Substitutions in a minibinder against a tetratricopeptide repeat protein

The starting design was an 82-residue helical minibinder, modelled against a largely helical site on a tetratricopeptide repeat protein.

Target sequence: MNFTSFQQSISSSAPPSEASLYLQALWHDAKGDWDKAHVLIQDLPDQNAAWIHAYLHRKEGDNWNADYWYRRAGKKRPQQTLEEEWQSIASALLEEE

Starting design: NEELYEGMTESEKKFYFMKKEFAEEYPDDYLEFLREKGFEGDPDEIIEEMDANEFDDLLKFAAERYPSVRKVRRAFLELLRQ

Co-folded model of the target and the binder:
């Protein structure tokens, strides 16, 4: 699955059946379901989950919490817009496949 | 101090108060941490500006001597997880 097909899947009623938990979190976030996105990754211990966790808290304006998770992801809070960061995360996850 | 809270999220207020309460309840461990880590300045100002990673380091430091601090750290990690 490439980024274009993943991004277009947001118009569907469910995430792609092959989507990882990380991609499912980004999918639900794009549908406006922040809580579902958060629940899917909040207990995962790896850097990809931490990056999504950080992004979700930045989106909610909770920058102190976001900065903790960015550090766990090996990153800093970006200058990108939220939409640009969403695309960066999704692209990075799809390249890891 | 209502003006201090303007613009803070609910979680940010909880973090702020958790830091202040910890420094008040464990003052000797807090001051020793500042000394060992080389913080300089007013301890009352340092705790207010301490970020989440620095505060977690403080809690781990104090928990080595006071097992009761592990409960505080679990509450803090839960605040971050939420």
């Amino acid at each position: 699955m490439n980024f274009t097909s993943f991004q277009q899947s947001i118009s569907s009623s469910a995430p792609p059946s092959e989507a990882s938990l990380y991609l499912q979190a980004l999918w639900h976030d794009a549908k406006g379901d922040w809580d579902k996105a958060h629940v899917l990754i909040q207990d995962l211990p790896d850097q990809n989950a931490a990056w999504i966790h950080a992004y979700l808290h930045r989106k909610e304006g909770d920058n102190w919490n976001a900065d903790y998770w960015y550090r766990r992801a090996g990153k800093k809070r970006p200058q990108q817009t939220l939409e640009e960061e969403w695309q960066s995360i999704a692209s990075a996850l799809l390249e890891e496949e | 101090n209502e003006e201090l809270y303007e613009g803070m999220t609910e979680s940010e207020k909880k973090f702020y108060f958790m830091k202040k309460e910890f420094a008040e309840e464990y003052p000797d461990d807090y001051l020793e941490f500042l000394r060992e880590k080389g913080f300089e300045g007013d301890p009352d100002e340092i705790i207010e500006e301490m970020d989440a990673n620095e505060f977690d380091d403080l809690l781990k430091f104090a928990a080595e001597r006071y097992p009761s601090v592990r409960k505080v750290r679990r509450a803090f990690l839960e605040l971050l997880r939420q």

All structures and binding effects described here came from computation, and none was measured.

Binder residues E12 and F15 in helix 2, A52 in helix 5, and F76, L79 and L80 in helix 6 gathered around target W64. Binder T9 and S11 hydrogen-bonded to target D62, and binder N53 lay against target Y68 and R71. At the binder's C-terminus, the backbone of L80, R81 and Q82 hydrogen-bonded to the target, while the R81 side chain formed a salt bridge with target D43. Each candidate was made from the current lead, initially this design, and compared with it.

Candidate 1 was E12→G + Y66→Q + L80→A. E12 had rested on target W64, and loop residue Y66 had no lasting contact. L80 had touched target W64, N65 and Y68, with backbone hydrogen bonds to target N65 and W69. Predicted binding was greatly reduced, and the binder could not be placed reliably. Glycine may have loosened helix 2, though its effect could not be separated from the other substitutions.

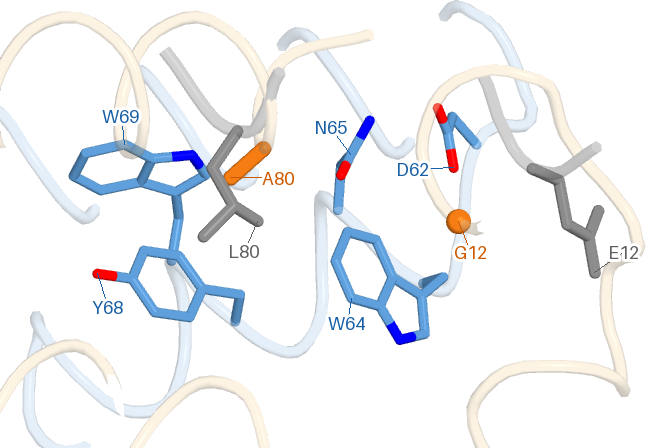
Binder L80→A and E12→G, with old side chains in gray, new ones in orange, and target D62, W64, N65, Y68 and W69 in blue. Each close-up shows one of several predicted models, with close polar atoms joined by dashes; a bond that most other predictions lack is treated as absent in the text.

Candidate 2, F15→L + A52→G, changed two residues that lay against target W64, with A52 also touching target Y68. It was a far poorer predicted binder, with no dependable bound arrangement. Losing an aromatic ring and a methyl group together plausibly spoiled the fit around the tryptophan.

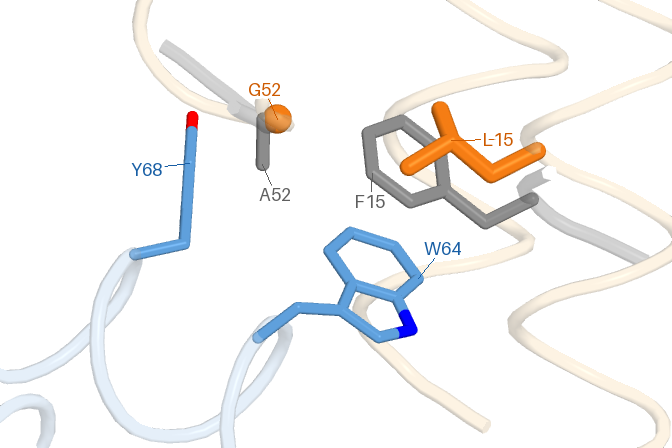
Binder A52→G and F15→L beside target W64 and Y68.

In candidate 3, A52→R + F76→I replaced the alanine next to target W64 and Y68 and the helix 6 phenylalanine on target W64. The pair was predicted to be strongly deleterious, and the position of the binder became uncertain. A long, charged arginine probably fitted badly where a methyl group had met aromatic rings, and isoleucine may have been a poor match for the flat ring it replaced.

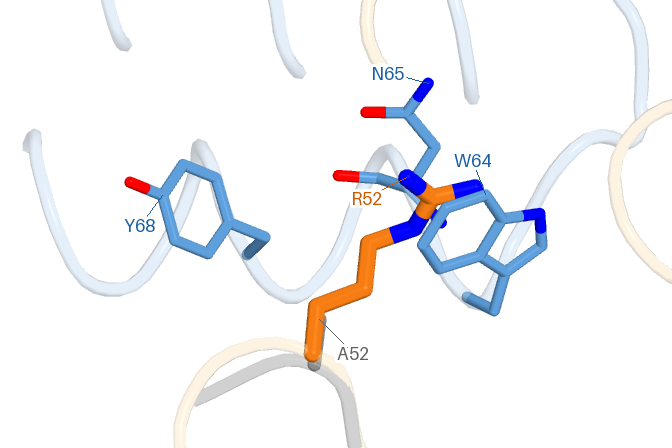
Binder A52→R laid onto the earlier design's pose, with target W64, N65 and Y68.

Candidate 4 carried L80→F + R81→S. L80 had sat among target W64, N65 and Y68. R81 had touched target Q42, paired with target D43 and bonded through its backbone to target H38 and H53. Predicted binding was much weaker, and no trustworthy complex emerged. Serine could not supply the salt bridge, and phenylalanine may have crowded the end of the helix.

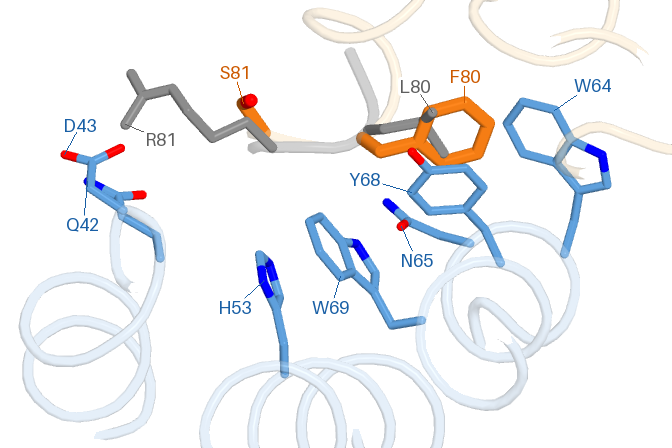
Binder L80→F and R81→S with target Q42, D43, H53, W64, N65, Y68 and W69.

F76→Q + L80→R, candidate 5, altered two helix 6 side chains that both met target W64. Predicted binding fell sharply, leaving the new contacts unresolved. The likely cost was putting polar and charged groups where nonpolar ones had shielded the target's aromatic surface from water.

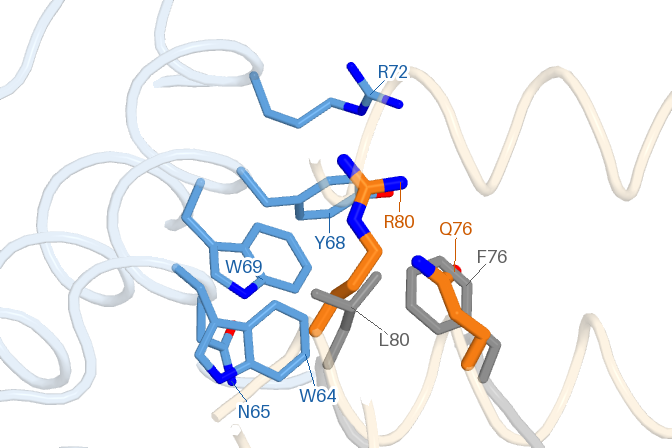
Binder L80→R and F76→Q superimposed on the earlier design's pose, with target W64, N65, Y68, W69 and R72.

Candidate 6 was E12→K + F15→L, at the helix 2 positions that leaned on target W64. It proved a much poorer predicted binder and had no well-defined docking position. F15→L had now appeared in two large losses, which suggested a need for the ring, although the charge reversal at binder position 12 could also have contributed.

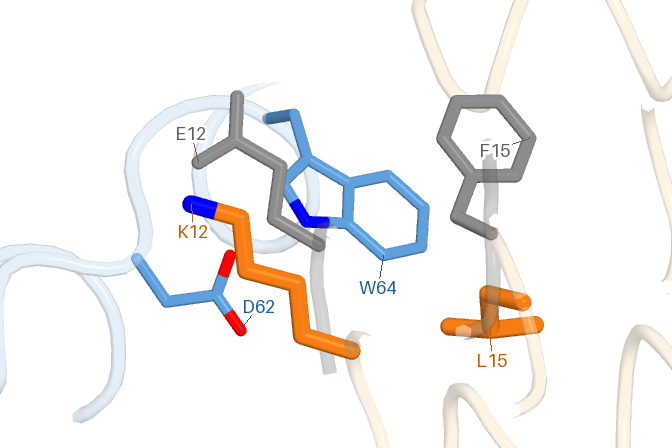
Binder E12→K and F15→L near target D62 and W64.

Candidate 7 combined A52→G + S68→E + R70→K. A52 had contacted target W64 and Y68, whereas S68 and R70 in helix 6 had no regular partner on the target. The set was predicted to be roughly neutral and was not kept. Binder G52 only grazed the two rings, and E68 and K70 stayed out of the interface. Hydrogen bonds were lost from binder T9 to target D62, and from the backbone of binder L80 and R81 to target N65 and H53, respectively. The contacts did not explain why these losses were tolerated.

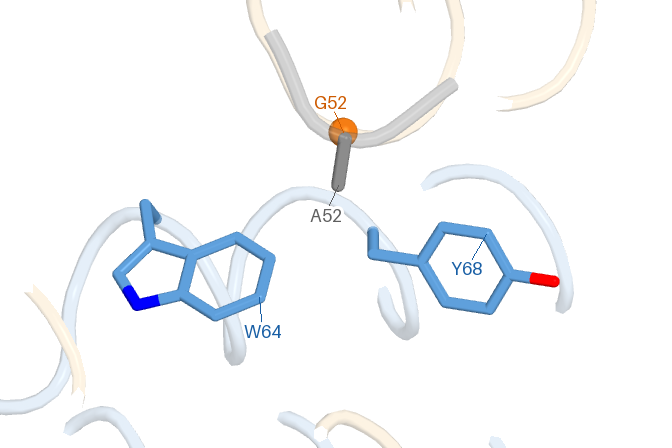
Binder A52→G next to target W64 and Y68.

Candidate 8, F15→Y + R81→K, changed the helix 2 ring on target W64 and the arginine paired with target D43. Predicted binding was far weaker, and the complex could not be modelled with confidence. Both substitutions preserved chemical class, so detailed geometry may have mattered: the added hydroxyl might not have fitted, or lysine might not have reproduced arginine's reach and hydrogen bonding.

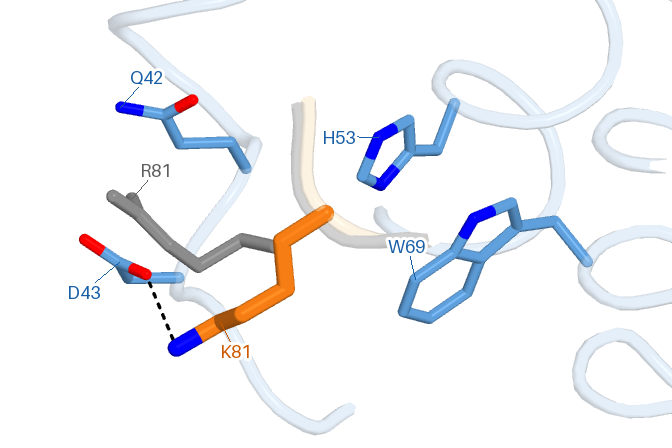
Binder R81→K with target Q42, D43, H53 and W69.

Candidate 9 made the substitutions F15→V + L80→Q + R81→E. F15 and L80 had flanked target W64, and R81 had faced target D43. The combination was predicted to be highly deleterious and gave no credible pose. Glutamate would be expected to repel the aspartate, while the other changes probably thinned the nonpolar cover over the tryptophan.

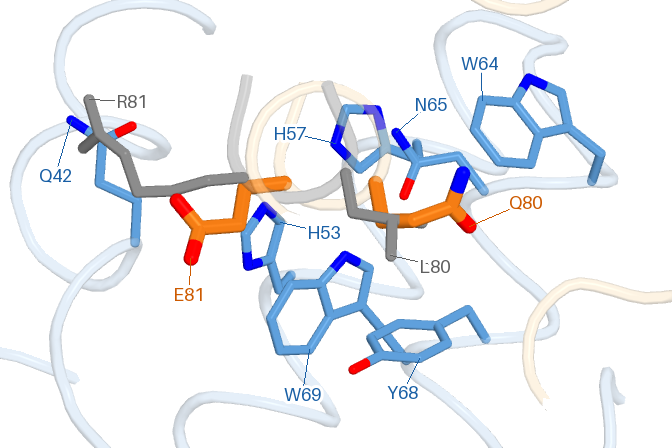
Binder L80→Q and R81→E laid onto the earlier design's pose, with target Q42, H53, H57, W64, N65, Y68 and W69.

Candidate 10 was S11→W + A52→W + L80→S. S11 had hydrogen-bonded to target D62 and W64, and both A52 and L80 had touched target W64 and Y68. Predicted binding was greatly reduced, with no settled placement of the binder. Tryptophans were probably too large for two sites where small residues had approached the target closely, and binder position 11 also lost its hydroxyl.

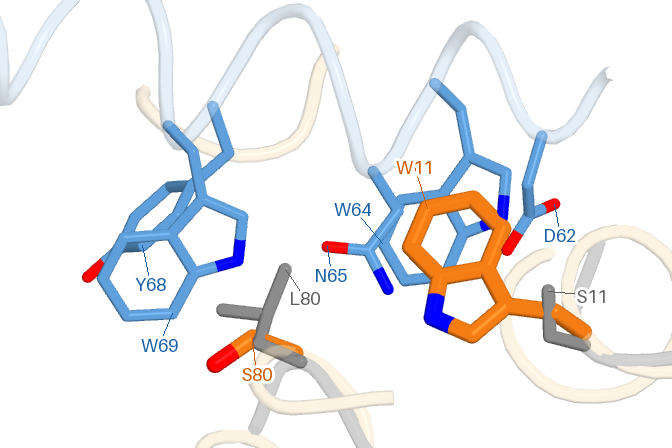
Binder L80→S and S11→W overlaid on the earlier design's pose, with target D62, W64, N65, Y68 and W69.

Candidate 11, S68→E + L77→I + L80→A, lay wholly in helix 6. S68 had been outside the interface, L77 had brushed target Y68, and L80 had lain against target W64, N65 and Y68. Predicted binding improved, and this became the current lead. Binder A80 kept the backbone hydrogen bonds and nestled against target W64, Y68 and W69, while binder E68 and I77 behaved like their predecessors.

Elsewhere, binder N53 gained a hydrogen bond to the backbone of target D67, binder D57 gained a salt bridge with target R71, and binder K60 came near that same positive charge. Binder T9 lost its bond to target D62, and binder E12 eased away from target W64. The smaller alanine may have let the binder settle differently, but it was not tested alone and had also been part of the large loss in candidate 1.

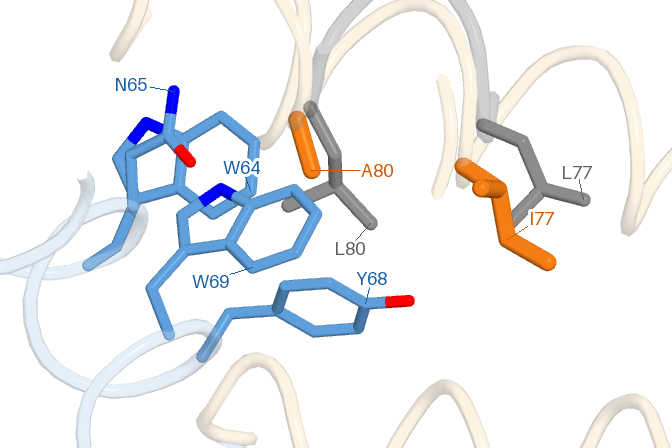
Binder L80→A and L77→I with target W64, N65, Y68 and W69.

Candidate 12 added N53→Y + I77→V. In the current lead, N53 touched target R71 and hydrogen-bonded to target R72 and the backbone of target D67, while I77 skimmed target Y68. The result was a far poorer predicted binder whose contacts could not be assigned. Tyrosine probably could not reproduce the short-range hydrogen bonds of the asparagine amide, though valine may also have weakened helix 6.

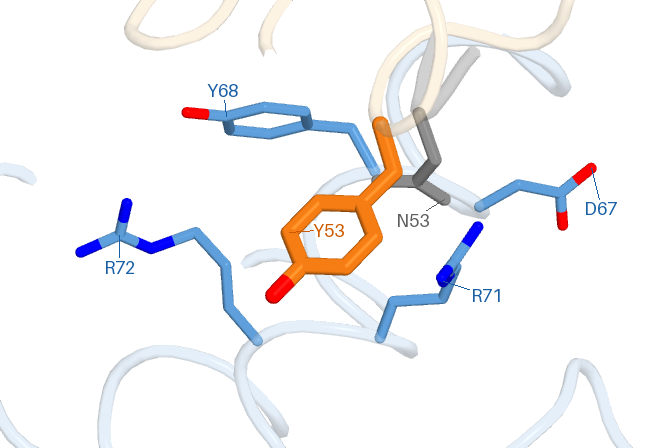
Binder N53→Y among target D67, Y68, R71 and R72.

Candidate 13 was D56→F + R81→F. D56 in helix 5 had formed a salt bridge with target R72, as R81 had with target D43. Predicted binding was reduced. Binder F56 made only glancing contact with target Y68, R71 and R72. Binder F81 lay against target Q42 and W69 and kept the backbone bond to target H38, but not that to target H53. Losing the salt bridges apparently outweighed a new hydrogen bond from binder N53 to target R71 and the removal of binder K60 and R73 from close range of the target's arginines.

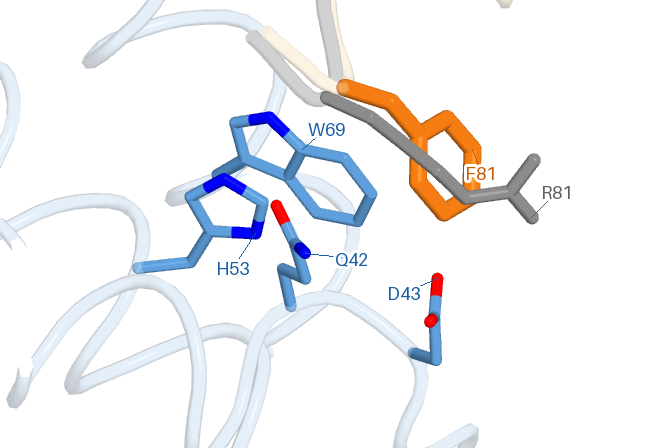
Binder R81→F with target Q42, D43, H53 and W69.

Candidate 14, M50→L + K60→E, changed a loop methionine with no persistent contact and the helix 5 lysine near target R71. The pair was predicted to be beneficial and was carried forward. Neither new residue held a contact with the target, but the close approach of like charges at binder position 60 was gone. Relief of that repulsion was the likeliest reason, although a contribution from leucine could not be excluded.

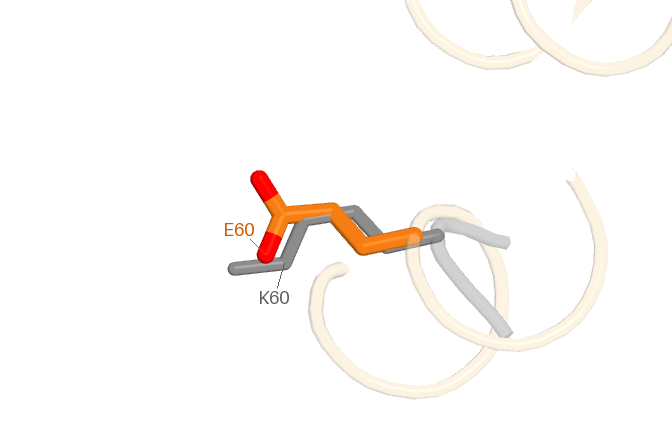
Binder K60→E, with no target residue near enough to be drawn.

Candidate 15 carried F15→I + A80→K + Q82→N. F15 had touched target W64, A80 had fitted against target W64, Y68 and W69, and the backbone of Q82 had bonded to target H38. Predicted binding was much weaker, and no reliable binding mode was found. Lysine was probably ill suited to the aromatic recess, and the loss of the ring at binder position 15 may have added to the cost.

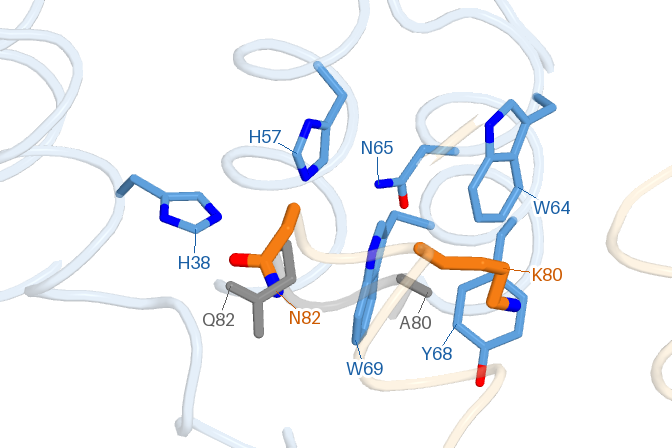
Binder A80→K and Q82→N laid onto the earlier design's pose, with target H38, H57, W64, N65, Y68 and W69.

In candidate 16, G7→N + F17→D changed residues in helices 1 and 2 that had no sustained contact with the target. It was a better predicted binder and became the current lead. The new residues also stayed clear of the target, so the contacts offered no explanation. An effect on the binder's own fold or overall charge was possible.

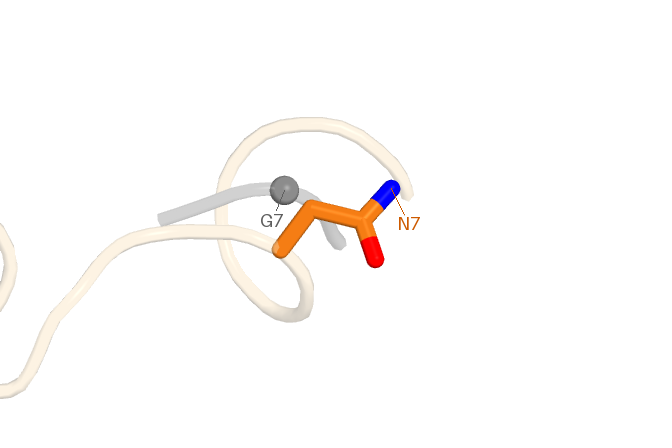
Binder G7→N, with no target residue within drawing range.

Candidate 17 was E12→F + F76→M. E12 by now only brushed target W64, whereas F76 pressed against target W64 and Y68. These substitutions were predicted to be strongly deleterious. Binder F12 did settle onto target W64, but binder M76 retained only target Y68, and a backbone hydrogen bond between binder S11 and target W64 disappeared. The new ring seemingly could not stand in for the old one and may itself have disturbed the neighbouring serine.

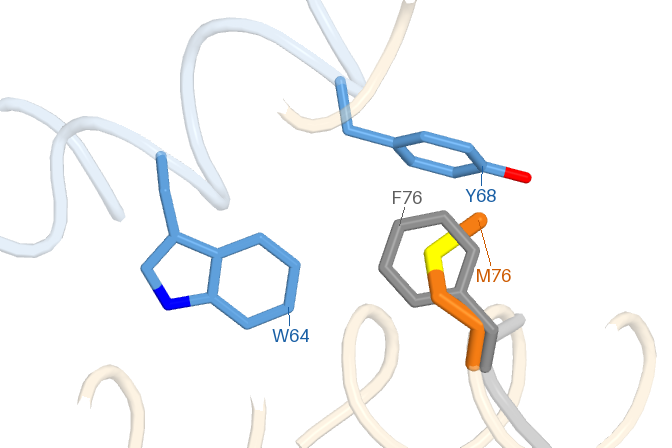
Binder F76→M beside target W64 and Y68.

Candidate 18, A52→G + D56→E, changed the alanine against target W64 and Y68 and the aspartate paired with target R72. Predicted binding was greatly reduced. Binder E56 formed salt bridges with both target R71 and R72, but binder G52 scarcely reached the rings, and the backbone bond between binder S11 and target W64 was lost. Weaker packing or a more flexible helix may have outweighed the added charge pair. However, A52→G had been tolerated in candidate 7, so either its cost depended on context or the longer acid was responsible.

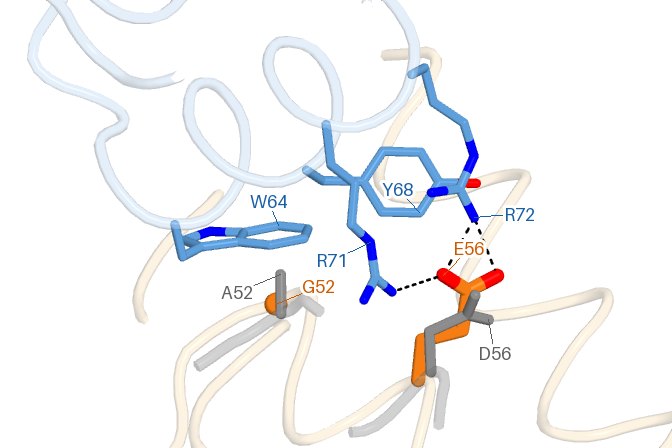
Binder D56→E and A52→G with target W64, Y68, R71 and R72.

The best design overall was candidate 16, which differed from the start by G7→N + F17→D + M50→L + K60→E + S68→E + L77→I + L80→A. It was a far better predicted binder than the starting design, and its interface was modelled with confidence.

Final design: NEELYENMTESEKKFYDMKKEFAEEYPDDYLEFLREKGFEGDPDEIIEELDANEFDDLLEFAAERYPEVRKVRRAFIELARQ

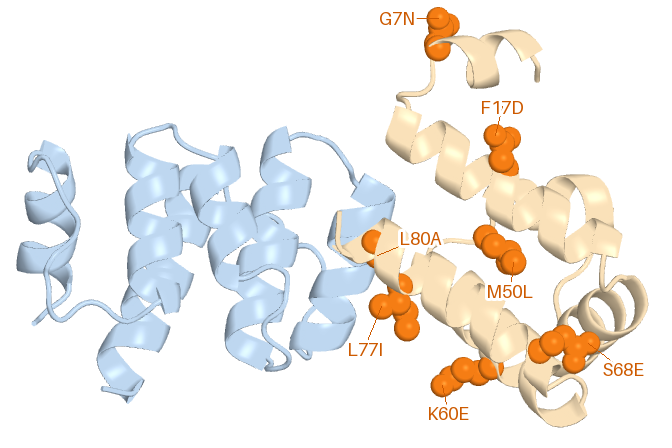
The whole final complex, with the target in pale blue, the binder in pale orange and the side chains that differ from the start as orange spheres.

Against this target, the predictions favored a close nonpolar fit around target W64, Y68 and W69. The binder supplied it with phenylalanines at 15 and 76, leucine at 79, and alanines at 52 and 80. Short polar side chains suited the edges, where binder S11 bonded to target D62 and W64, and binder N53 to the backbone of target D67. The backbone of binder residues 80 to 82 bonded to target N65, W69, H38 and H53. The predictions also favored complementary charge, with binder R81 facing target D43, binder D56 and D57 facing target R72 and R71, and glutamate over lysine at binder position 60.

The changes to avoid, on these predictions, were bulky residues at binder positions 11, 52 and 53, replacement of the phenylalanines at 15 and 76 or the arginine at 81, and polar, charged or aromatic residues at 80. Every candidate that replaced binder E12 also fared much worse, despite its light contact in the final design. Because substitutions always came in groups, each of these single-position preferences remained an inference.